# Teaching an antibody Fv to hold TusC, one round at a time

The target is the bacterial sulfurtransferase complex subunit TusC.

Target sequence: MSETVAVLMRKAPYGSVYTAEGFRSMMGIGVFELDISVVFVDDGVYALAKGQNPAALDMKPLGEGFPMLPDFGVTKFYVHEGSLQERGLTQDDLVMNVEMVDDTGVAHVLRSCGVVLPF

Starting antibody, VH and VL, each numbered sequentially along its own chain: VH: EVQLVQSGRGLVRPGGSLRLSCAASGFTFSDYGMSWVRQGPGMGLEWVSTITATNDITYYVDSVKGRFTISRDNSKDTLFLHMTSLRAEDTAVYYCAKSPQPGNSSTALDSWGQGTLVTVSS VL: DIVMTQSPSTLSASVGDRVTITCRASQSISKYLAWYQQKPGKAPKLLMYKASTLHTGVPSRFSGSGSGTEFTLTISSLQTDDFATYYCQKYSFRPQTFGPGTKVEIK

Here is the predicted structure of the unmutated complex.
């Protein structure tokens, strides 16, 4: 069975558990070698931003974990370009290479997957 | 070494169709975004289309939307441009080109094919 | 859409001259500008990206500068091998539009 999974990252890191739960889901799905696509939209784009430092709240820096995911079989990453533009972010602000996509591209990725897991 | 070898050269009448191909070697083709860029006789370069490394997300210059389709076959390391409803203004040398960074197709183009002449003429 | 322009459209220079080519964007493109060299009958060759980062194997006589809306390509000492047409291209956020080109002719 070839199940394709989209992990939709919508929430800002830190101050909630959604981003950490999304990361754990990516790790779990990657270990089973399922076909996974990770999509960052809205405040979720901050999960990839450089310079995220949670030391004041004793939190682990999630941005440092995402670049390691390709070694675990998670290789398809997409960022909504409108969400970057609204937040004044560019490609150099991100910790890893990603496909920058518009609204249509986001819809295409989500539509091409059998399951969407929102965070 | 990266190589992009193009085929599909053609002479076609207006309204006709043509399929260009671009065979890749020397890199993991499926990791990289690919683009087509064209150059009319005595003209500058015009970006035509881009396809992402994964999920085949495609983008086109407005003048070819609905007429051209970019596609890739990762099992054969080959990029295609299917052109329909061709017009005289589509006459150009068509180049395929590679993004330099895996998983990011919003980049400059570091490797280029040799070009394929497409002539649209009565 | 962002319009890219280049000046001059044609330039004649002698071997050894310092040559400067300008590219302008109608809106800010930050640093996301590339320069290409194209010789007659050949495919374009990437010279630099991010406005000023030299691509591997490109001679150090080529340099780039600028950000926002105005960018320059400089050849510090023109060689006979540098006769070509030079194109700029914006590339982050689509479309990845090319400038109209600057032809450099050797006197």

Every structure and every effect described here is computed, and no experiment has confirmed any of them.

## 1. VH Asn55→His with VL Tyr32→Phe

This round changes Asn55→His in CDR-H2 of VH and Tyr32→Phe in CDR-L1 of VL. The double variant is predicted to behave as an improved binder, so both mutations are carried forward. Asn55 used its side chain to hydrogen-bond target His108 and Ser112, and it packed on His108 and Val109. His55 instead hydrogen-bonds Ser37 and packs on Tyr78 and Val109, while the backbone bond to His108 survives. At VL 32, the hydroxyl's hydrogen bonds to Thr90 and the backbone of Asp92 disappear, but the ring still packs on Thr90, Gln91 and Asp92. VL Arg94 also gains a salt bridge with Glu81. A likely reason is that histidine offers both a ring and polarity to a mixed patch, though the round cannot divide the credit.

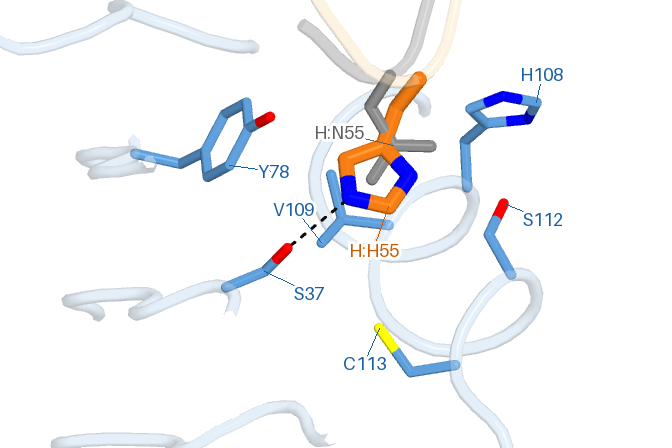
VH Asn55→His near target residues Ser37, Tyr78, His108 and Val109, with the old side chain in gray, the new one in orange and the target in blue. Only one of the repeated predictions is pictured each time, with dashes for its possible hydrogen bonds; only those that persist from model to model count as bonds in the text.

## 2. VH Gln101→Asn with VH Gly103→Ser

Both mutations fall in CDR-H3 of VH: Gln101→Asn and Gly103→Ser. Assuming the binder acquires them, the complex is predicted to be less stable, and the best design so far stands. Position 101 hardly matters to the comparison, since Gln and Asn alike only graze Asn97. Gly103 is different: its backbone pairs with the backbone of Glu99, and Ser103 loses that bond, keeping only slight contact with Thr75, Val98 and Glu99. Hydrogen bonds from VH Asn104 and VL Ser92 to Gln91 go too, as does the salt bridge from VL Arg94 to Glu81. Perhaps a side chain crowds a spot where glycine had none.

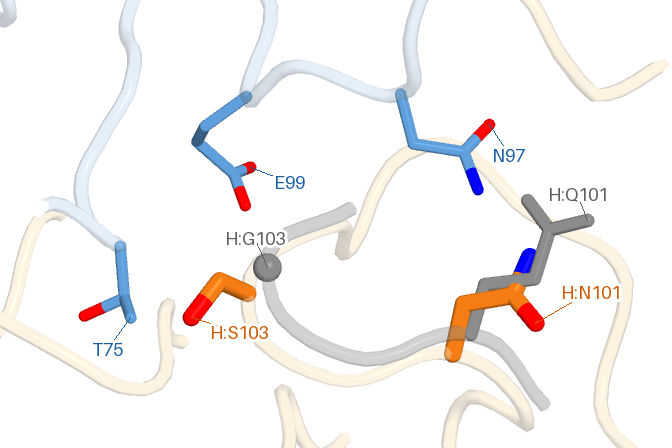
VH Gly103→Ser and Gln101→Asn beside target residues Thr75, Asn97 and Glu99.

## 3. VH Thr54→Asn with VL Phe32→Tyr

Here Thr54→Asn alters CDR-H2, and Phe32→Tyr restores the starting residue in CDR-L1. For binding to the target, the predicted direction is downward, so neither is kept. Thr54 packs on Lys76 and hydrogen-bonds Tyr78; Asn54 keeps the first contact and loses the second. Tyr32 packs as Phe32 did and adds hydrogen bonds to Asp92 and to the backbones of Gln91 and Asp92. VH His55 picks up a bond to Ser112, while the backbone bond from VH Asn104 to Glu99 is lost. The extra polar contacts evidently do not rescue the pair, and the lost Tyr78 bond may be part of the reason.

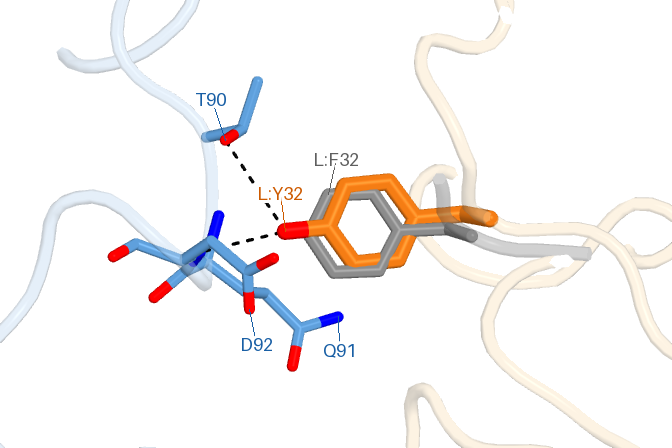
VL Phe32→Tyr against target residues Thr90, Gln91 and Asp92.

## 4. VL Phe32→Tyr with VL Arg94→Lys

This pair lies wholly in VL, with Phe32→Tyr in CDR-L1 and Arg94→Lys in CDR-L3. Against the best design so far, it likely loses on predicted binding, and by a wide margin. Arg94 forms salt bridges with Glu81 and Glu99 and reaches the backbone of Met100. Lys94 has the same charge but no steady contact with the target. Tyr32 still packs on Gln91 and Asp92 and bonds the backbone of Asp92. VL Lys31 gains a salt bridge with Asp92, yet VH Tyr59 loses its hydrogen bonds to Asp102. The broader, multiply bonding head of arginine probably suits this acidic corner better than lysine's single amine.

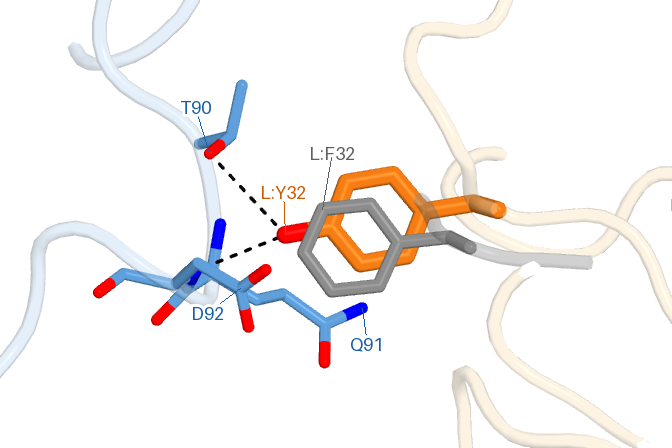
VL Phe32→Tyr, from the pair with Arg94→Lys, beside target residues Thr90, Gln91 and Asp92.

## 5. VH Ile57→Asn with VL Phe32→Tyr

Ile57→Asn sits in CDR-H2, and Phe32→Tyr is again in CDR-L1. The variant is predicted to behave as a badly compromised binder, and the best design so far is unchanged. In that design, Ile57 packs on Tyr78, Gly105 and His108, while Phe32 packs on Thr90, Gln91 and Asp92. The variant's placement is too uncertain for its new contacts to be read. Swapping a greasy side chain for a polar amide would plausibly weaken the packing around Tyr78.

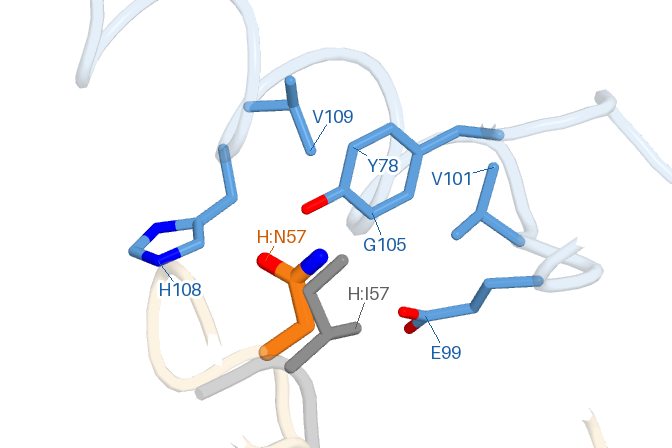
VH Ile57→Asn in the surroundings of target residues Tyr78, Gly105 and His108.

## 6. VH Asn104→Ser with VL Lys50→Pro

The mutations are Asn104→Ser in CDR-H3 and Lys50→Pro in CDR-L2. Assuming the binder acquires both, the complex is predicted to be much less stable, and they are dropped. Asn104 hydrogen-bonds Gln91, packs on Val98 and makes a backbone bond to Glu99; Ser104 keeps only a link to Glu99, now through its side chain. Lys50 has a salt bridge with Asp92, which uncharged Pro50 cannot form. The binder also settles in a different pose, so the losses cannot be assigned to one residue, but the missing charge pair is a reasonable suspect.

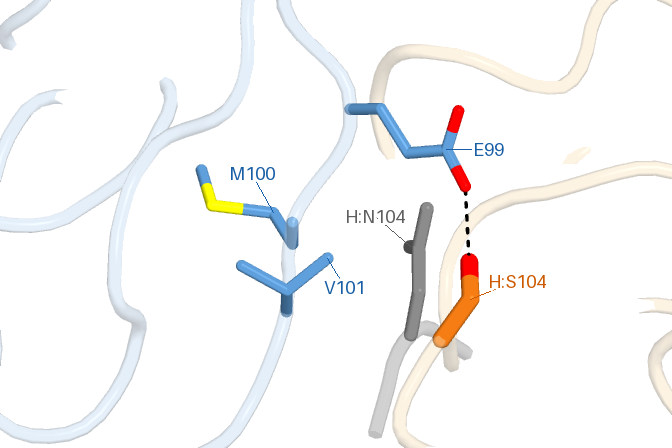
VH Asn104→Ser near target residues Glu99, Met100 and Val101, with the old binder laid onto the new pose.

## 7. VH Ser105→Pro with VL Phe93→Ser

Ser105→Pro is in CDR-H3 of VH and Phe93→Ser in CDR-L3 of VL. The predicted direction for binding is steeply downward, and the best design so far stays in place. Ser105 holds Glu99 through both backbone and side chain. Phe93 packs on Glu81, Leu84, Gln85 and Met100. No reliable placement emerges for the variant, so what replaces these contacts is unknown. Proline has no hydroxyl and stiffens the loop, and serine has no ring to fill the space beside Leu84 and Met100; either could contribute.

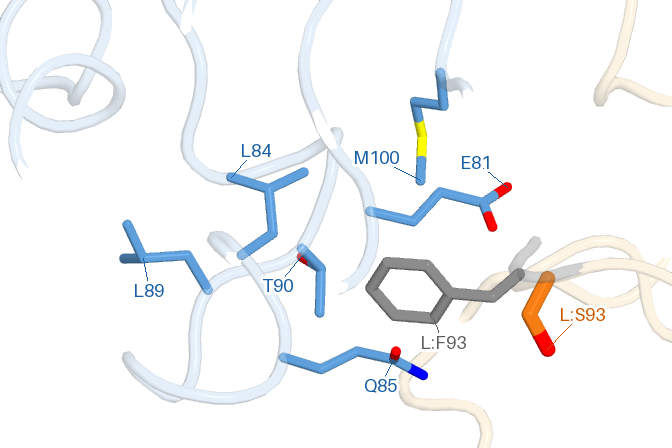
VL Phe93→Ser around target residues Glu81, Leu84, Gln85 and Met100, with the variant laid onto the earlier design's pose.

## 8. VH His55→Asp with VL Phe32→Tyr

His55→Asp changes CDR-H2, while Phe32→Tyr returns in CDR-L1. Against the best design so far, the pair likely loses on predicted binding. His55 bonds Ser37 and packs on Tyr78 and Val109. Asp55 hydrogen-bonds Tyr78 and keeps the backbone bond to His108, but the packing goes. Tyr32 retains its packing and adds bonds to Thr90 and the backbone of Asp92. Aspartate is small, charged and ringless, which may explain why it fills this patch less well.

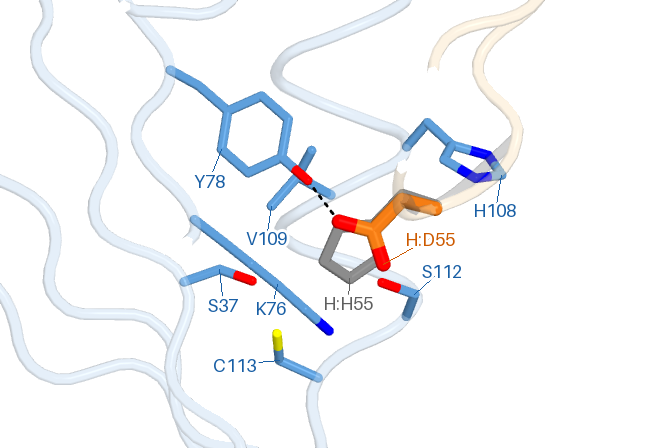
VH His55→Asp among target residues Ser37, Tyr78, His108 and Val109.

## 9. VH Ile57→Pro with VL Phe93→Leu

Ile57→Pro is in CDR-H2 and Phe93→Leu in CDR-L3. This variant is predicted to behave as a compromised binder, and neither mutation is adopted. The pose differs: Pro57 packs on Glu81 rather than on Tyr78, Gly105 and His108, and Leu93 packs on Gln91 instead of the Glu81, Leu84, Gln85 and Met100 surface. Both replacements are still hydrophobic, so greasiness alone seems insufficient. The shape of isoleucine and the flat ring of phenylalanine may matter as well.

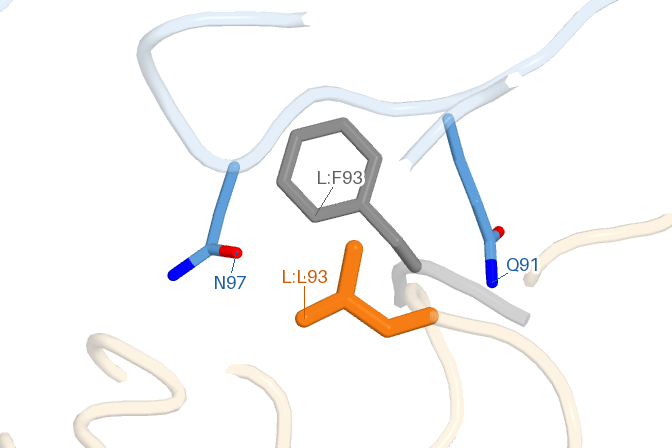
VL Phe93→Leu near target residues Gln91 and Asn97, with the old binder laid onto the new pose.

## 10. VL Ser92→Asp with VL Phe93→Leu

Two neighbors in CDR-L3 change together, Ser92→Asp and Phe93→Leu. Assuming the binder acquires them, the complex is predicted to be much less stable, so the best design so far is retained. Ser92 hydrogen-bonds Gln91 through its side chain; Asp92 of VL touches the same target residue only through its backbone. Leu93 again packs on Gln91, away from the phenylalanine's old surroundings, and the pose is again different. A new negative charge near a target surface that already carries Glu81, Asp92 and Glu99 is a plausible extra burden.

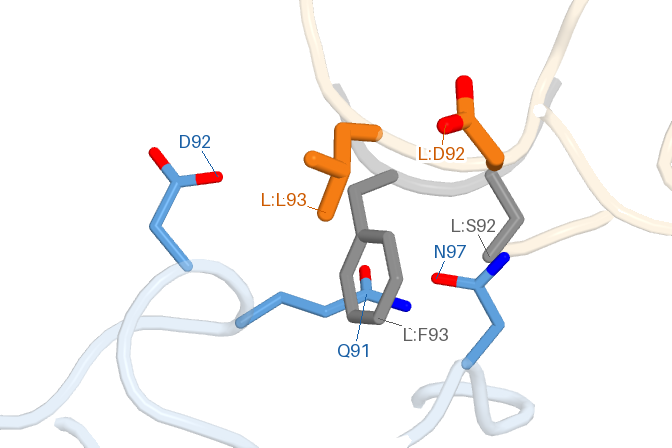
VL Phe93→Leu and Ser92→Asp near target residues Gln91, Asp92 and Asn97, with the old binder laid onto the new pose.

## 11. VH Ser106→Ala with VL Phe93→Tyr

Ser106→Ala lies in CDR-H3 and Phe93→Tyr in CDR-L3. The predicted direction for binding is downward, and the pair is set aside. Ala106 keeps the backbone bond to Gln91 and gains packing on Met100, so its own contacts show no obvious harm. Tyr93 still packs on Glu81 and Gln85 but no longer on Leu84 or Met100. Elsewhere, VH Tyr59 loses its bond to the backbone of Asp102, and VL Ser92 its bond to Gln91, while VL Lys31 gains a salt bridge with Asp92. The added hydroxyl may sit poorly beside hydrophobic Leu84 and Met100.

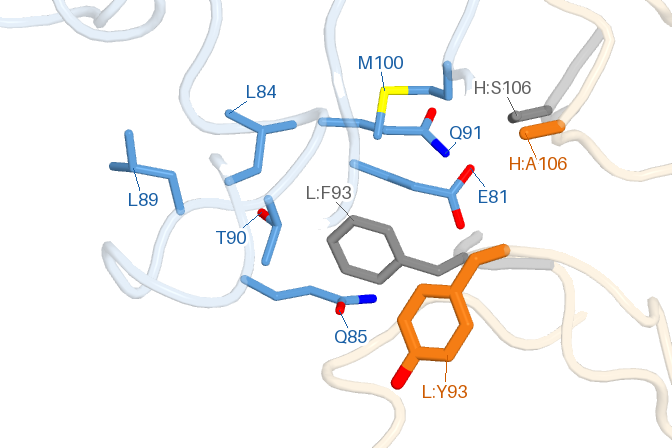
VL Phe93→Tyr and VH Ser106→Ala around target residues Glu81, Leu84, Gln85, Gln91 and Met100.

## 12. VH Tyr59→Trp with VL Phe32→Tyr

Tyr59→Trp is in CDR-H2, and Phe32→Tyr is once more in CDR-L1. Against the best design so far, the pair likely loses on predicted binding. Tyr59 packs on Asp102 and hydrogen-bonds both its side chain and its backbone. Trp59 has no lasting contact with the target, and neither does Tyr32 once the pose shifts. Tryptophan is aromatic but bulkier and lacks the phenol hydroxyl, a likely part of the problem.

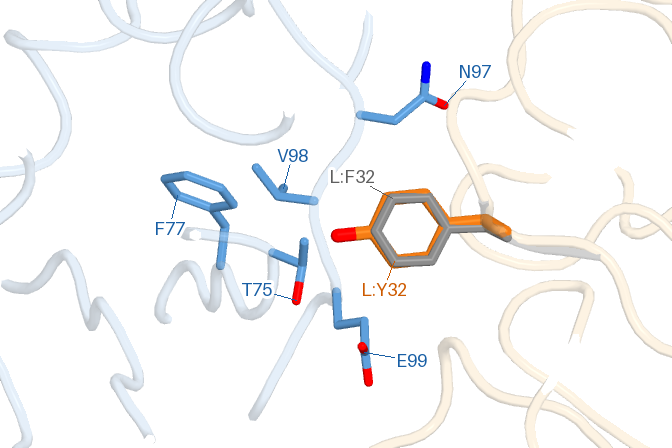
VL Phe32→Tyr, from the pair with VH Tyr59→Trp, with target residues Thr75, Phe77, Asn97, Val98 and Glu99 and the old binder laid onto the new pose.

## 13. VH Pro102→Ser with VH Gly103→Leu

Both mutations are in CDR-H3: Pro102→Ser and Gly103→Leu. The variant is predicted to behave as a compromised binder, and the best design so far holds. Residue 102 only skims Asn97 before and after. Leu103 preserves the backbone pairing with Glu99 and even packs on Thr75, but the neighboring backbone bond from Asn104 to Glu99 is lost. As with serine at 103, a side chain may simply crowd this tight stretch.

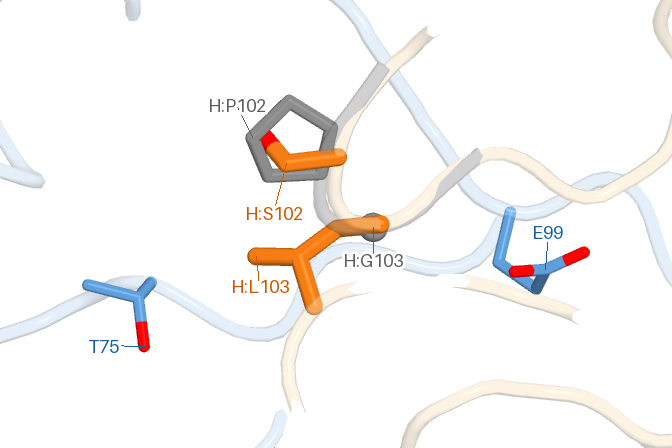
VH Gly103→Leu and Pro102→Ser beside target residues Thr75 and Glu99.

## 14. VH Tyr59→Thr with VL Tyr91→Arg

Tyr59→Thr changes CDR-H2 and Tyr91→Arg changes CDR-L3. Assuming the binder acquires both, the complex is predicted to be much less stable, and neither is kept. Tyr59 again stands to lose its packing and hydrogen bonds at Asp102, whereas Tyr91 has no steady contact to lose. The variant's pose is too uncertain to show what Thr59 or Arg91 does. Threonine keeps a hydroxyl but has no ring and less reach, which may leave Asp102 poorly covered.

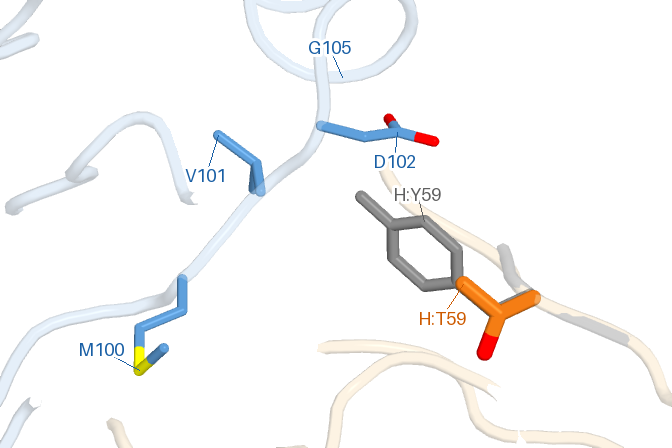
VH Tyr59→Thr near target residues Met100, Val101, Asp102 and Gly105, with the variant laid onto the earlier design's pose.

## 15. VH His55→Asp with VH Gln101→Ser

His55→Asp is in CDR-H2 and Gln101→Ser in CDR-H3. The predicted direction for binding is downward, so both are left out. In a different pose, Asp55 gives up the contacts of His55 and lies close to Asp103 of the target, where like charges should repel. Ser101 loses even the light touch that Gln101 had on Asn97.

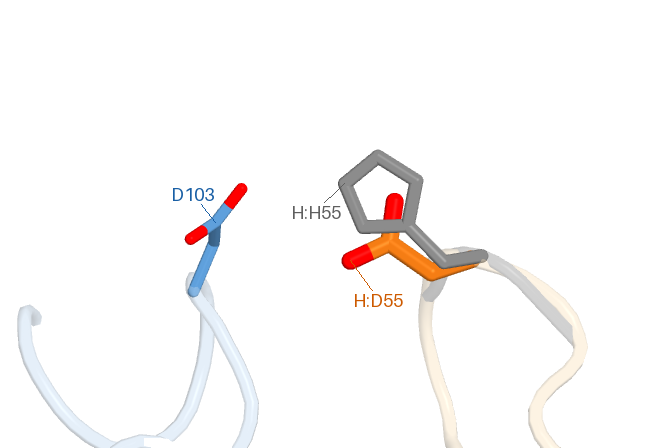
VH His55→Asp near target residue Asp103, with the old binder laid onto the new pose.

## 16. VH Ile57→Ser with VH Tyr59→Arg

Both mutations sit in CDR-H2: Ile57→Ser and Tyr59→Arg. Against the best design so far, they likely lose on predicted binding by a wide margin. The pose changes, with Ser57 hydrogen-bonding Gln85 and Arg59 forming a salt bridge with Glu81. These are respectable polar contacts, but they replace the packing of Ile57 on Tyr78, Gly105 and His108 and the hold of Tyr59 on Asp102. The new bonds probably do not repay that loss.

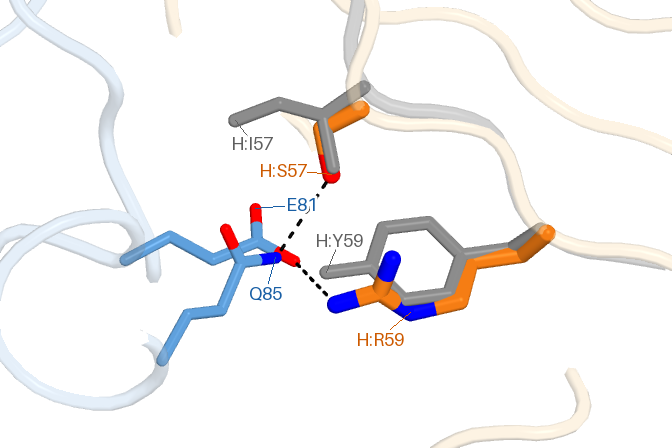
VH Ile57→Ser and Tyr59→Arg near target residues Glu81 and Gln85, with the old binder laid onto the new pose.

## 17. VH Asp56→Phe with VH Gln101→Val

Asp56→Phe is in CDR-H2 and Gln101→Val in CDR-H3. The variant is predicted to behave as an improved binder, and both mutations join the best design so far. Val101 now packs on Asn97, which Gln101 only grazed. Residue 56 has slight contact with His108 either way, so its contacts do not explain a gain. A compact hydrophobic side chain may suit position 101, but the two changes were not tested apart.

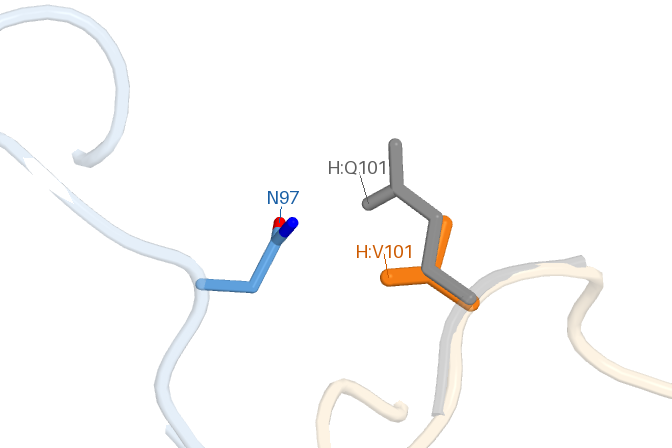
VH Gln101→Val beside target residue Asn97.

## The final design

The overall best is the round 17 design. It carries Asn55→His, Asp56→Phe and Gln101→Val in VH and Tyr32→Phe in VL, and is predicted to bind far better than the starting antibody.

Final VH and VL: VH: EVQLVQSGRGLVRPGGSLRLSCAASGFTFSDYGMSWVRQGPGMGLEWVSTITATHFITYYVDSVKGRFTISRDNSKDTLFLHMTSLRAEDTAVYYCAKSPVPGNSSTALDSWGQGTLVTVSS VL: DIVMTQSPSTLSASVGDRVTITCRASQSISKFLAWYQQKPGKAPKLLMYKASTLHTGVPSRFSGSGSGTEFTLTISSLQTDDFATYYCQKYSFRPQTFGPGTKVEIK

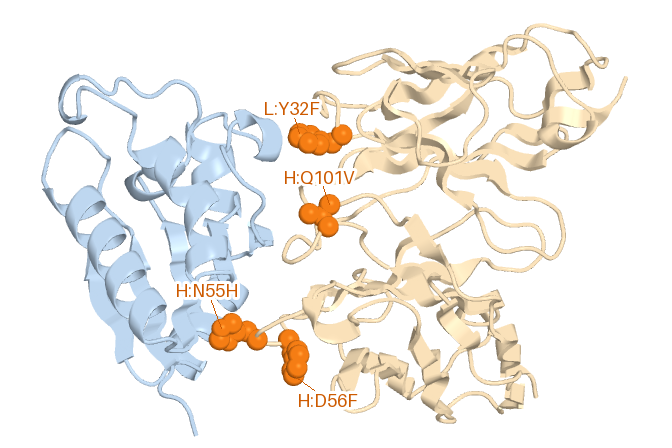
The whole final complex, with the target in pale blue, the binder in pale orange and the side chains that differ from the start as orange spheres.

## What this target wants from a binder

In VH CDR-H2, the predictions favor histidine at 55, where aspartate fared worse in both pairs that included it. They favor isoleucine at 57, packing on Tyr78; asparagine, proline and serine all came with losses. Position 59 wants tyrosine, whose ring and hydroxyl together serve Asp102, and tryptophan, threonine and arginine did not replace it. Thr54 looks worth keeping for Tyr78.

In CDR-H3, keep Gly103 free of a side chain, and keep Asn104 and Ser105 to hold the strand at Glu99. Valine is the favored choice at 101.

In VL, position 93 wants a plain phenylalanine ring against Leu84 and Met100; serine, leucine and tyrosine all appeared in weaker variants. Arg94 and Lys50 supply positive charge to an acidic edge, with arginine apparently preferred over lysine at 94. Phenylalanine at 32 is favored, though every return to tyrosine came with another mutation.

Avoid added negative charge near the acidic edge, and polar replacements for the buried-looking hydrophobic contacts. Since every round changed two residues, these are leanings from predictions, and single mutations would be the way to test them.